# Fitting a helical minibinder to a P-II nitrogen regulator

An exposed protein sheet poses an awkward chemical problem. Greasy side chains lie close to polar and charged loops, and a binder must match their shape while making up for the water it displaces. Here that surface belongs to a P-II family nitrogen regulator from Chloroflexia, and the binder is a 90-residue protein with two helices.

Target sequence: MFHMVFLVLAESEQLNAVVEAWQAEGVHDITVLQSKSLMPLRDRCRRDDLPLFPSLADIFENDEFDHFTLFTVVADAQIDQLIAAAERQIGDLNEPGNGALFALPVSRMKGVLRKH

Starting binder: SDLEDLYEILWNRHLAPVMRQAAPKVVEVFRRMAQNVLDESGDPGDPEAIADAADLVQIGREAAQQALDLADAFDRMAEAVRRRLERRHH

The predicted pose of the binder on its target:
């Protein structure tokens, strides 16, 4: 069984460290997507003393930030390795604001099992 | 709390376009994998390699649709949380 694994990074500066960590686990076919967000998700989640927001419209319209998402296709046995490698670089993914990882099942796969 | 709801709205609204942008890249990855199957066969006319490559292309299209469906689910979740927040505050 194989999965598409997506990792949405909270900080753009984390990209190189995570790519290198996944490559060290033997995953080399990594796709990087660049996107923009309305806010830096990590910064807004990390503080208990955030100021009052003026409005939701201000939140959505004031910030555009470059964000990166990684994805690769891996066997089920590799998923825990990728999670552990990412968490060594970016922190516990169960903590809000540290990013998000999704594993979407691929219903059928051929050819990938012949990789070393 | 209101802050948790605002965070959930923003998070889901960020994830939706990320997954929509991912869908065409998923197709490209599976096309590359299909080409690798053909290249590794050593015989470009091998019927089994051709069938396997075609299957990979179709799997890629289905996987891209899953990414699009997930994007729609993120938008629905953000809207549901937004409506909950509005009910608390008019």
């Amino acid at each position: 069984m194989f999965h598409m694994v997506f990792l949405v990074l909270a900080e753009s500066e984390q990209l190189n460290a995570v790519v290198e960590a996944w490559q060290a686990e033997g995953v080399h076919d990594i796709t990087v997507l660049q996107s923009k967000s309305l806010m830096p998700l990590r910064d807004r989640c990390r503080r208990d003393d955030l100021p009052l927001f003026p409005s939701l419209a201000d939140i959505f319209e004031n910030d555009e930030f470059d964000h990166f998402t990684l994805f690769t296709v891996v066997a089920d046995a590799q998923i825990d390795q990728l999670i552990a490698a990412a968490e060594r670089q970016i922190g516990d993914l169960n903590e809000p604001g540290n990013g998000a990882l999704f594993a979407l099942p691929v219903s059928r796969m051929k050819g990938v099992l012949r990789k070393h | 709390s209101d802050l948790e709801d605002l965070y959930e709205i923003l998070w889901n609204r960020h994830l939706a376009p990320v997954m929509r942008q991912a869908a065409p890249k998923v197709v490209e990855v599976f096309r590359r994998m299909a080409q690798n199957v053909l290249d590794e066969s050593g015989d470009p006319g091998d019927p089994e390699a051709i069938a396997d490559a075609a299957d990979l292309v179709q799997i890629g299209r289905e996987a891209a649709q899953q990414a699009l469906d997930l994007a729609d689910a993120f938008d629905r979740m953000a809207e549901a949380v937004r409506r909950r927040l509005e009910r608390r505050h008019h």

All structures, and all verdicts on whether binding rises, falls or holds, are computed rather than measured. Each step edits the best design so far and is compared with it. Edited residues always belong to the binder.

## 1. L10E

L10, in the first helix, rests against target M39, I59 and F60. Placed in the starting design, L10E leaves predicted binding about where it was.

The glutamate touches target L56 instead, and binder L15 loses target V8. The position may be exposed enough to keep a charge in water. Leucine stays.

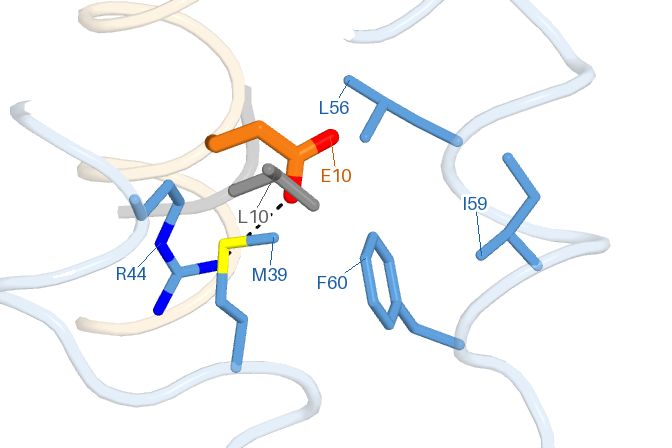
L10E with target M39, L56, I59 and F60, showing the old side chain in gray, the new in orange and the target in blue. Dashes in these pictures mark polar contacts in a single prediction; a bond that most other predictions lack is treated as absent in the text.

## 2. A63V

A63, in the second helix, touches target M4. In the A63V variant, the binder's predicted hold is far stronger.

Valine keeps that contact and adds target L104 and V106, while several first-helix contacts shift. Its extra methyl groups probably fill hydrophobic space that alanine leaves empty. A63V is carried forward.

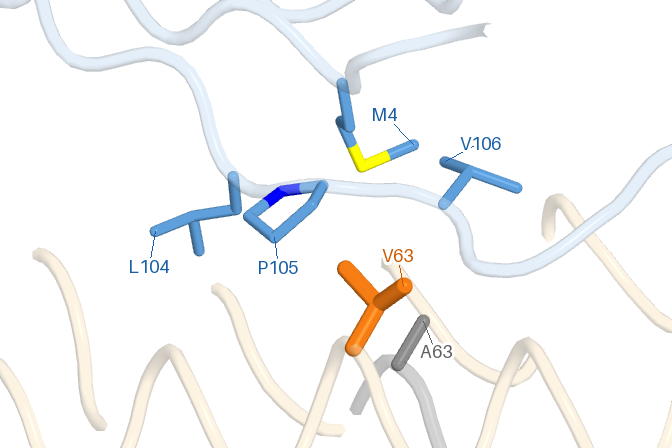
A63V with target M4, L104 and V106.

## 3. M19F

M19, in the first helix, lies against target F6. In terms of predicted binding, M19F is an improvement over the best design so far.

Phenylalanine reaches both target F6 and F102, although binder L15 loses target A100. A rigid ring plausibly suits these aromatic neighbors better than a flexible methionine. M19F is kept.

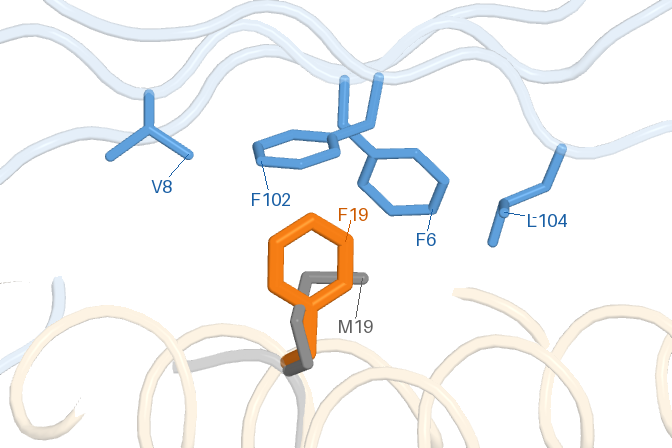
M19F with target F6, V8, F102 and L104.

## 4. V18I

Next door, V18 sits on target T69. Adding V18I leaves modelled binding essentially where it was.

Isoleucine also reaches target V8, and binder L6 meets target F53 and L56, but the added contacts bring no clear benefit. Valine stays.

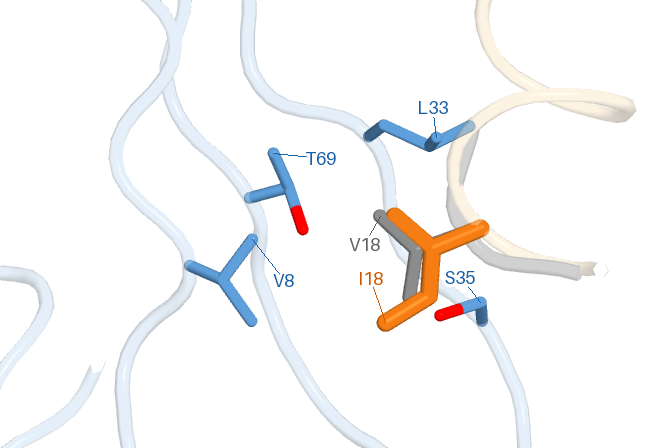
V18I with target V8 and T69.

## 5. R13T

R13, in the first helix, has no steady target partner in the best design so far. With R13T, the predicted hold is far weaker.

Threonine finds no partner either. Elsewhere, binder E48 loses its salt bridge to target K110, and binder E62 its hydrogen bond to target S107. Local contacts do not explain the drop, and arginine stays.

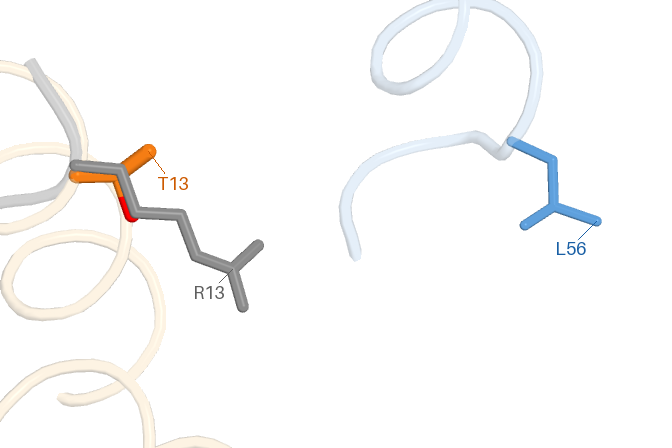
R13T with target L56.

## 6. P17N and D46E

Neither P17, in the first helix, nor D46, in the loop, steadily touches the target. For computed binding, the pair is an improvement.

N17 grazes target S37, E46 makes no lasting contact, and binder L6 gains target F53. Replacing proline may help the helix by restoring a backbone hydrogen bond, but neither edit can be credited alone. Both are carried forward.

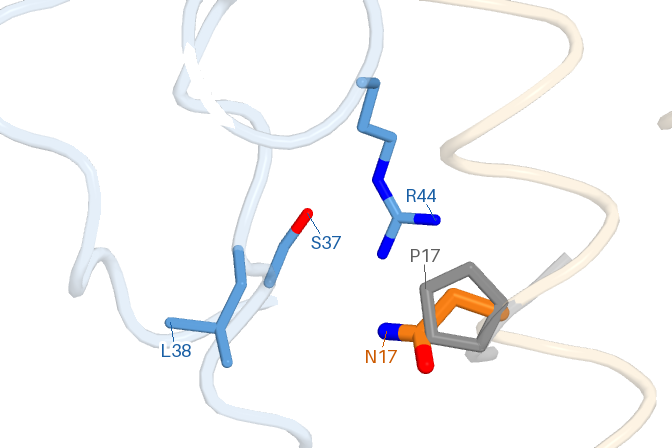
P17N with target S37, L38 and R44.

## 7. R13W

R13 now brushes target R44. Placed in the best design so far, R13W leaves predicted binding about level.

Tryptophan settles against target L56 and F60. Arginine therefore seems replaceable, and perhaps a long side chain, or one unbranched near the backbone, suits this helix better than threonine. The edit is not kept.

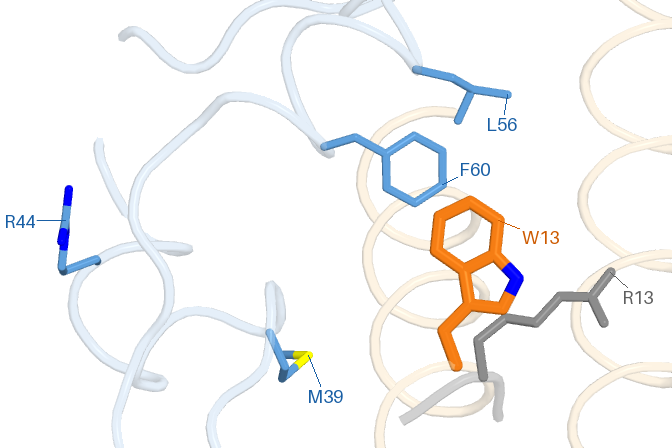
R13W with target R44, L56 and F60.

## 8. S41Q

S41, in the loop, makes no consistent target contact. In the S41Q variant, the modelled hold is practically unchanged.

Glutamine just reaches target R114, and binder E40 meets target K115. Such peripheral contacts probably offer little over contact with water. Serine stays.

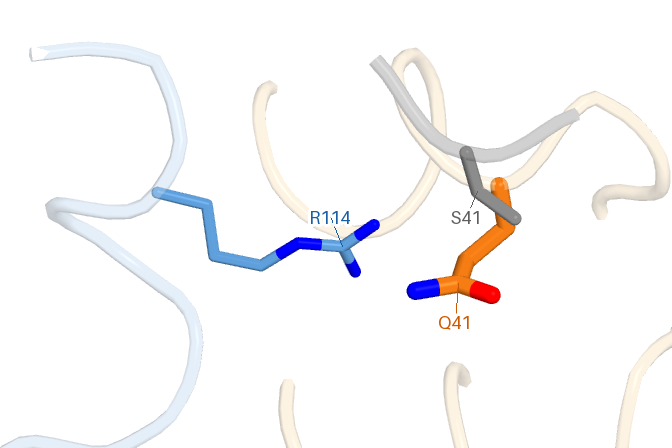
S41Q with target R114.

## 9. D52S and Q66V

In the second helix, D52 forms a salt bridge with target K110, while Q66 lies against target P105 and hydrogen-bonds to its backbone. In terms of predicted binding, this pair is a large step backward.

S52 loses the bridge, and V66 touches target L104 with no side-chain group able to hydrogen-bond. Either polar loss could be responsible. Both edits are dropped.

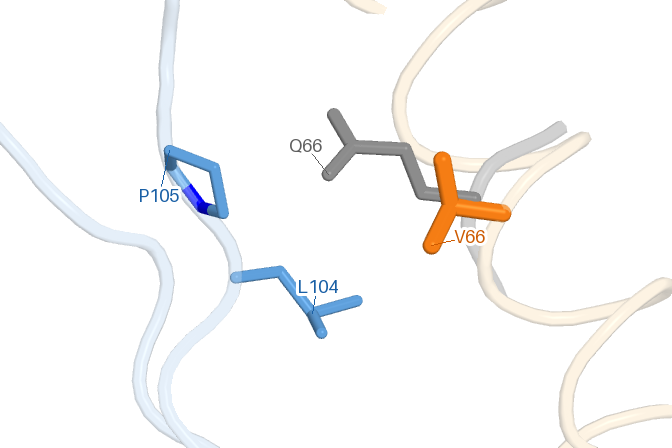
Q66V with target L104 and P105.

## 10. L15W

L15, in the first helix, nestles against target V8 and F102. L15W shifts computed binding sharply for the worse.

Tryptophan keeps both partners and adds target A100, so the contacts alone do not explain the result. The ring may be too bulky to sit comfortably. Leucine stays.

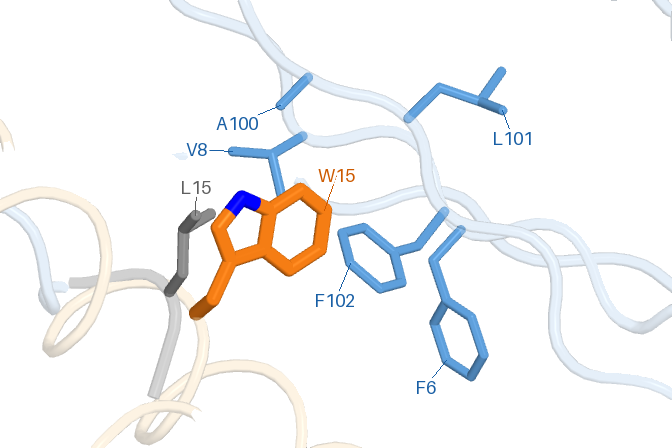
L15W with target V8, A100 and F102.

## 11. K25E and Q66R

K25, in the first helix, lies across target L33 and F71, and Q66 bonds to the backbone of target P105. With both edits, the predicted hold is weaker.

R66 preserves the hydrogen bond, while E25 keeps only target F71. Reduced packing or the altered charges could matter, but the effects cannot be separated. Neither edit is kept.

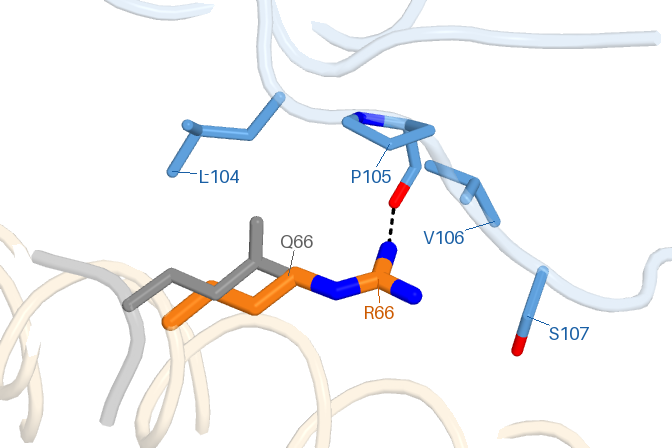
Q66R with target L104, P105, V106 and S107.

## 12. E62L

E62, in the second helix, hydrogen-bonds to target S107. For modelled binding, E62L is a major setback.

Leucine makes no steady contact, and binder D52 loses its packing against target K110. The likely cost is a polar bond removed with nothing at that position to replace it. Glutamate stays.

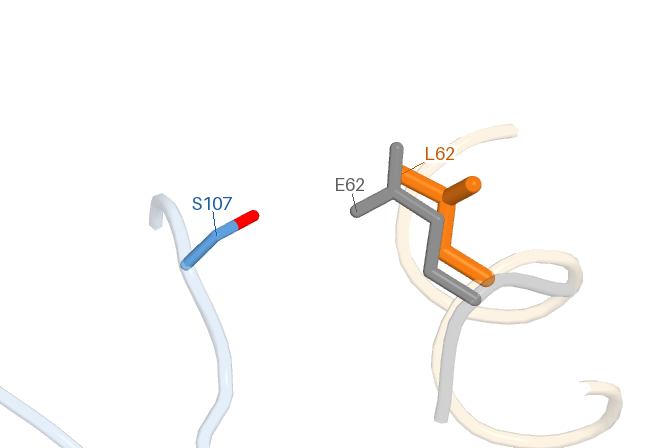
E62L with target S107.

## 13. M33L

M33, late in the first helix, touches target V73 and V112. Introducing M33L leaves predicted binding much as it was.

Leucine retains only target V112, while binder R32 gains a salt bridge to target D29. These changes may offset each other. Methionine stays.

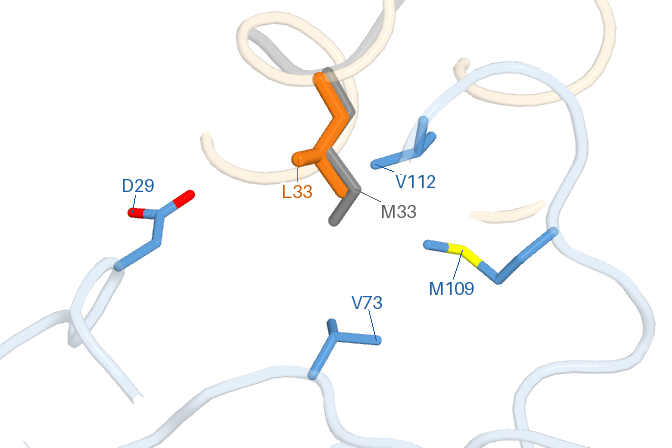
M33L with target D29, V73 and V112.

## 14. V26R

V26, in the first helix, sits against target M4 and F6. In the V26R variant, the predicted hold is far weaker.

The complex cannot be modelled reliably, so the new contacts are unknown. A long, charged side chain probably cannot fit this greasy spot. Valine stays.

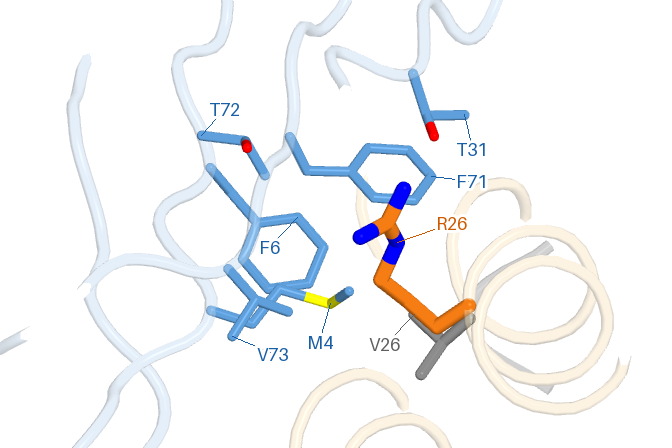
V26R laid onto the earlier design's pose, with target M4, F6 and F71.

## 15. V18S and F74Y

V18 touches target T69, and F74, in the second helix, touches target F102. In computed binding, the pair falls far behind the best design so far.

S18 meets target V8 and hydrogen-bonds to target H67, while Y74 stays on target F102. Each edit brings a hydroxyl toward nonpolar surface, where shedding water may be costly, but neither can be singled out. Both are dropped.

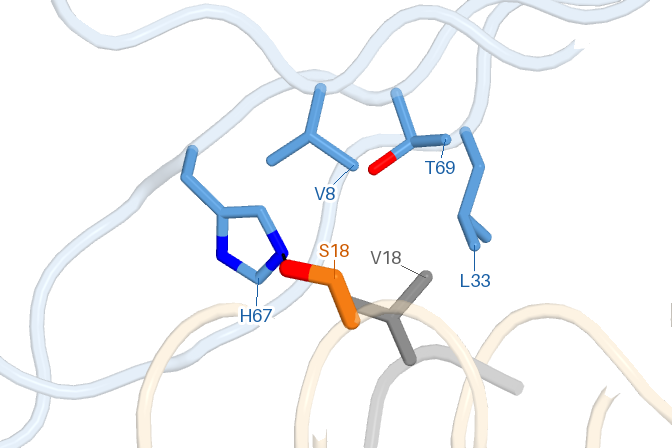
V18S with target V8, H67 and T69.

## 16. K25F

K25 spans target L33 and F71. Placed in the best design so far, K25F barely moves predicted binding.

Phenylalanine keeps both partners, suggesting that lysine serves here through its hydrocarbon stem more than its charge. The edit is not kept.

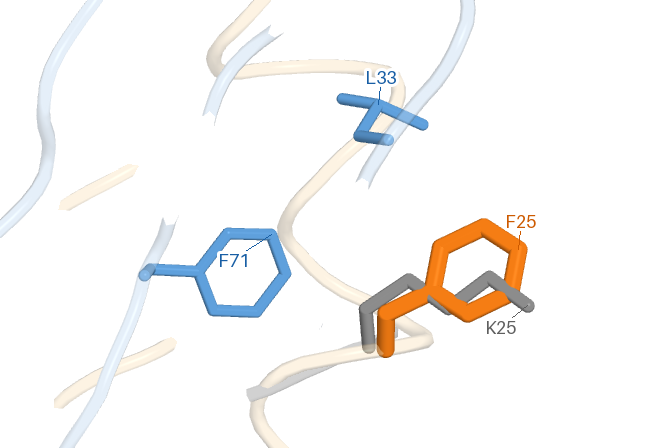
K25F with target L33 and F71.

## 17. A22F

A22, in the first helix, lightly contacts target F6, L33 and F71. With A22F, the computed hold is much weaker.

No trustworthy bound arrangement emerges. The space above alanine is probably too shallow for a ring, which would push the helix off the sheet. Alanine stays.

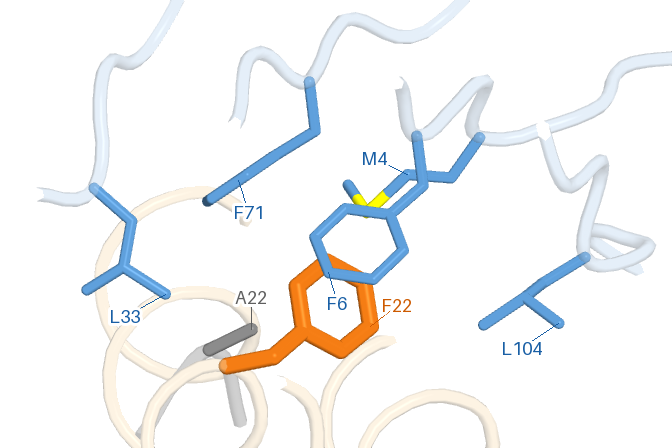
A22F with target F6, L33 and F71.

## 18. E40D and H89N

E40, ending the first helix, skims target R114 and H116, while H89, near the binder's end, brushes target L52. In terms of predicted binding, the pair is neither a clear gain nor a clear loss.

Neither replacement holds a steady contact, suggesting that these fringe positions contribute little. The edits are left out.

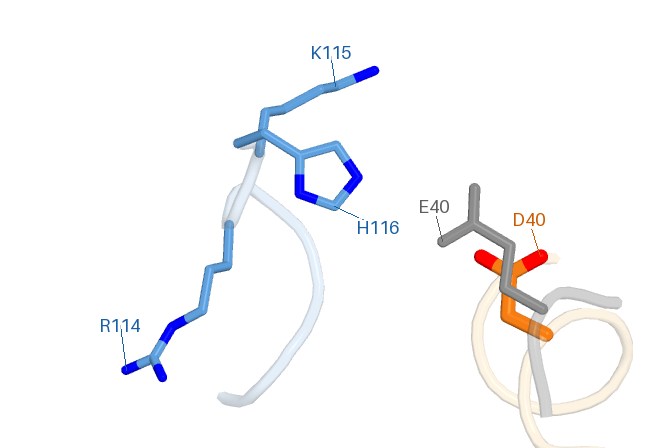
E40D with target R114, K115 and H116.

## 19. F30K

F30, in the first helix, covers target M4, V73 and V106. F30K shifts predicted binding steeply downward.

Lysine only grazes target M4 and V73, and binder V63 loses target V106. Trading a broad ring for a charged chain likely disrupts this hydrophobic cluster. Phenylalanine stays.

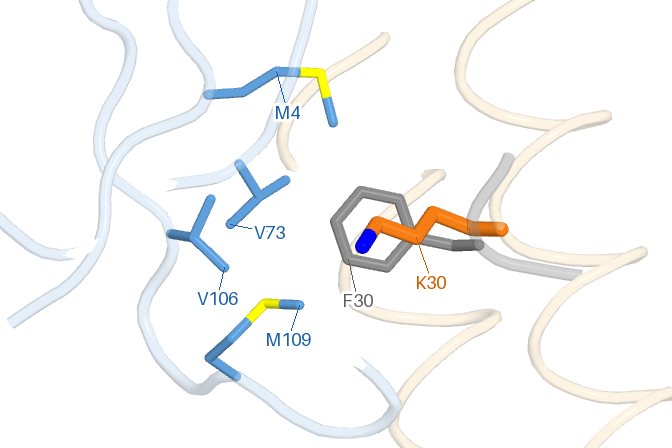
F30K with target M4, V73 and V106.

## What this target wants

The best design overall carries P17N, M19F, D46E and A63V, and its predicted binding is far better than that of the start.

Final binder: SDLEDLYEILWNRHLANVFRQAAPKVVEVFRRMAQNVLDESGDPGEPEAIADAADLVQIGREVAQQALDLADAFDRMAEAVRRRLERRHH

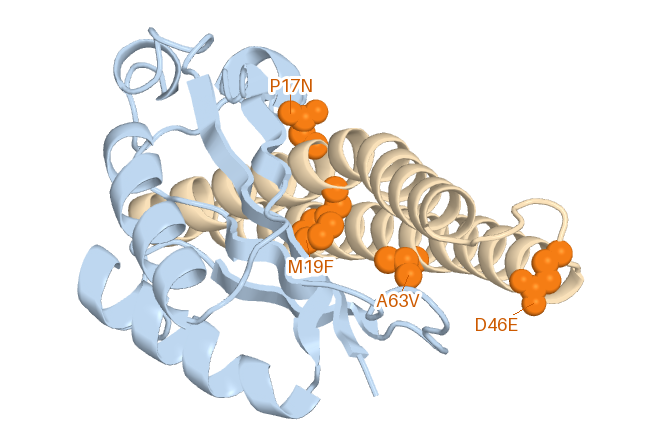
The final complex, with the target pale blue, the binder pale orange and side chains that differ from the start as orange spheres.

The predictions favor closely fitted hydrophobic side chains over the target's sheet. Binder V26, F30 and V63 gather around target M4, while binder L15, F19 and F74 meet target F102. Size matters position by position: valine beats alanine at 63 and phenylalanine beats methionine at 19, but leucine at 15 and alanine at 22 fare much better than large rings. Positive charge at 26 or 30 is strongly disfavored.

Along the edge, the models favor keeping polar partners, most clearly binder E62 with target S107. The salt bridge from binder D52 to target K110 and the bond from binder Q66 to the backbone of target P105 also look worth preserving, though neither is tested alone. Likewise, N17 and E46 are supported only as a pair.

Binder positions 10, 18, 25, 33 and 41 each tolerate a substitution without predicted gain, and position 13 accepts arginine or tryptophan but not threonine. Overall, the predictions favor a snug nonpolar center with its polar border intact, and extra contacts alone are no guarantee of improvement.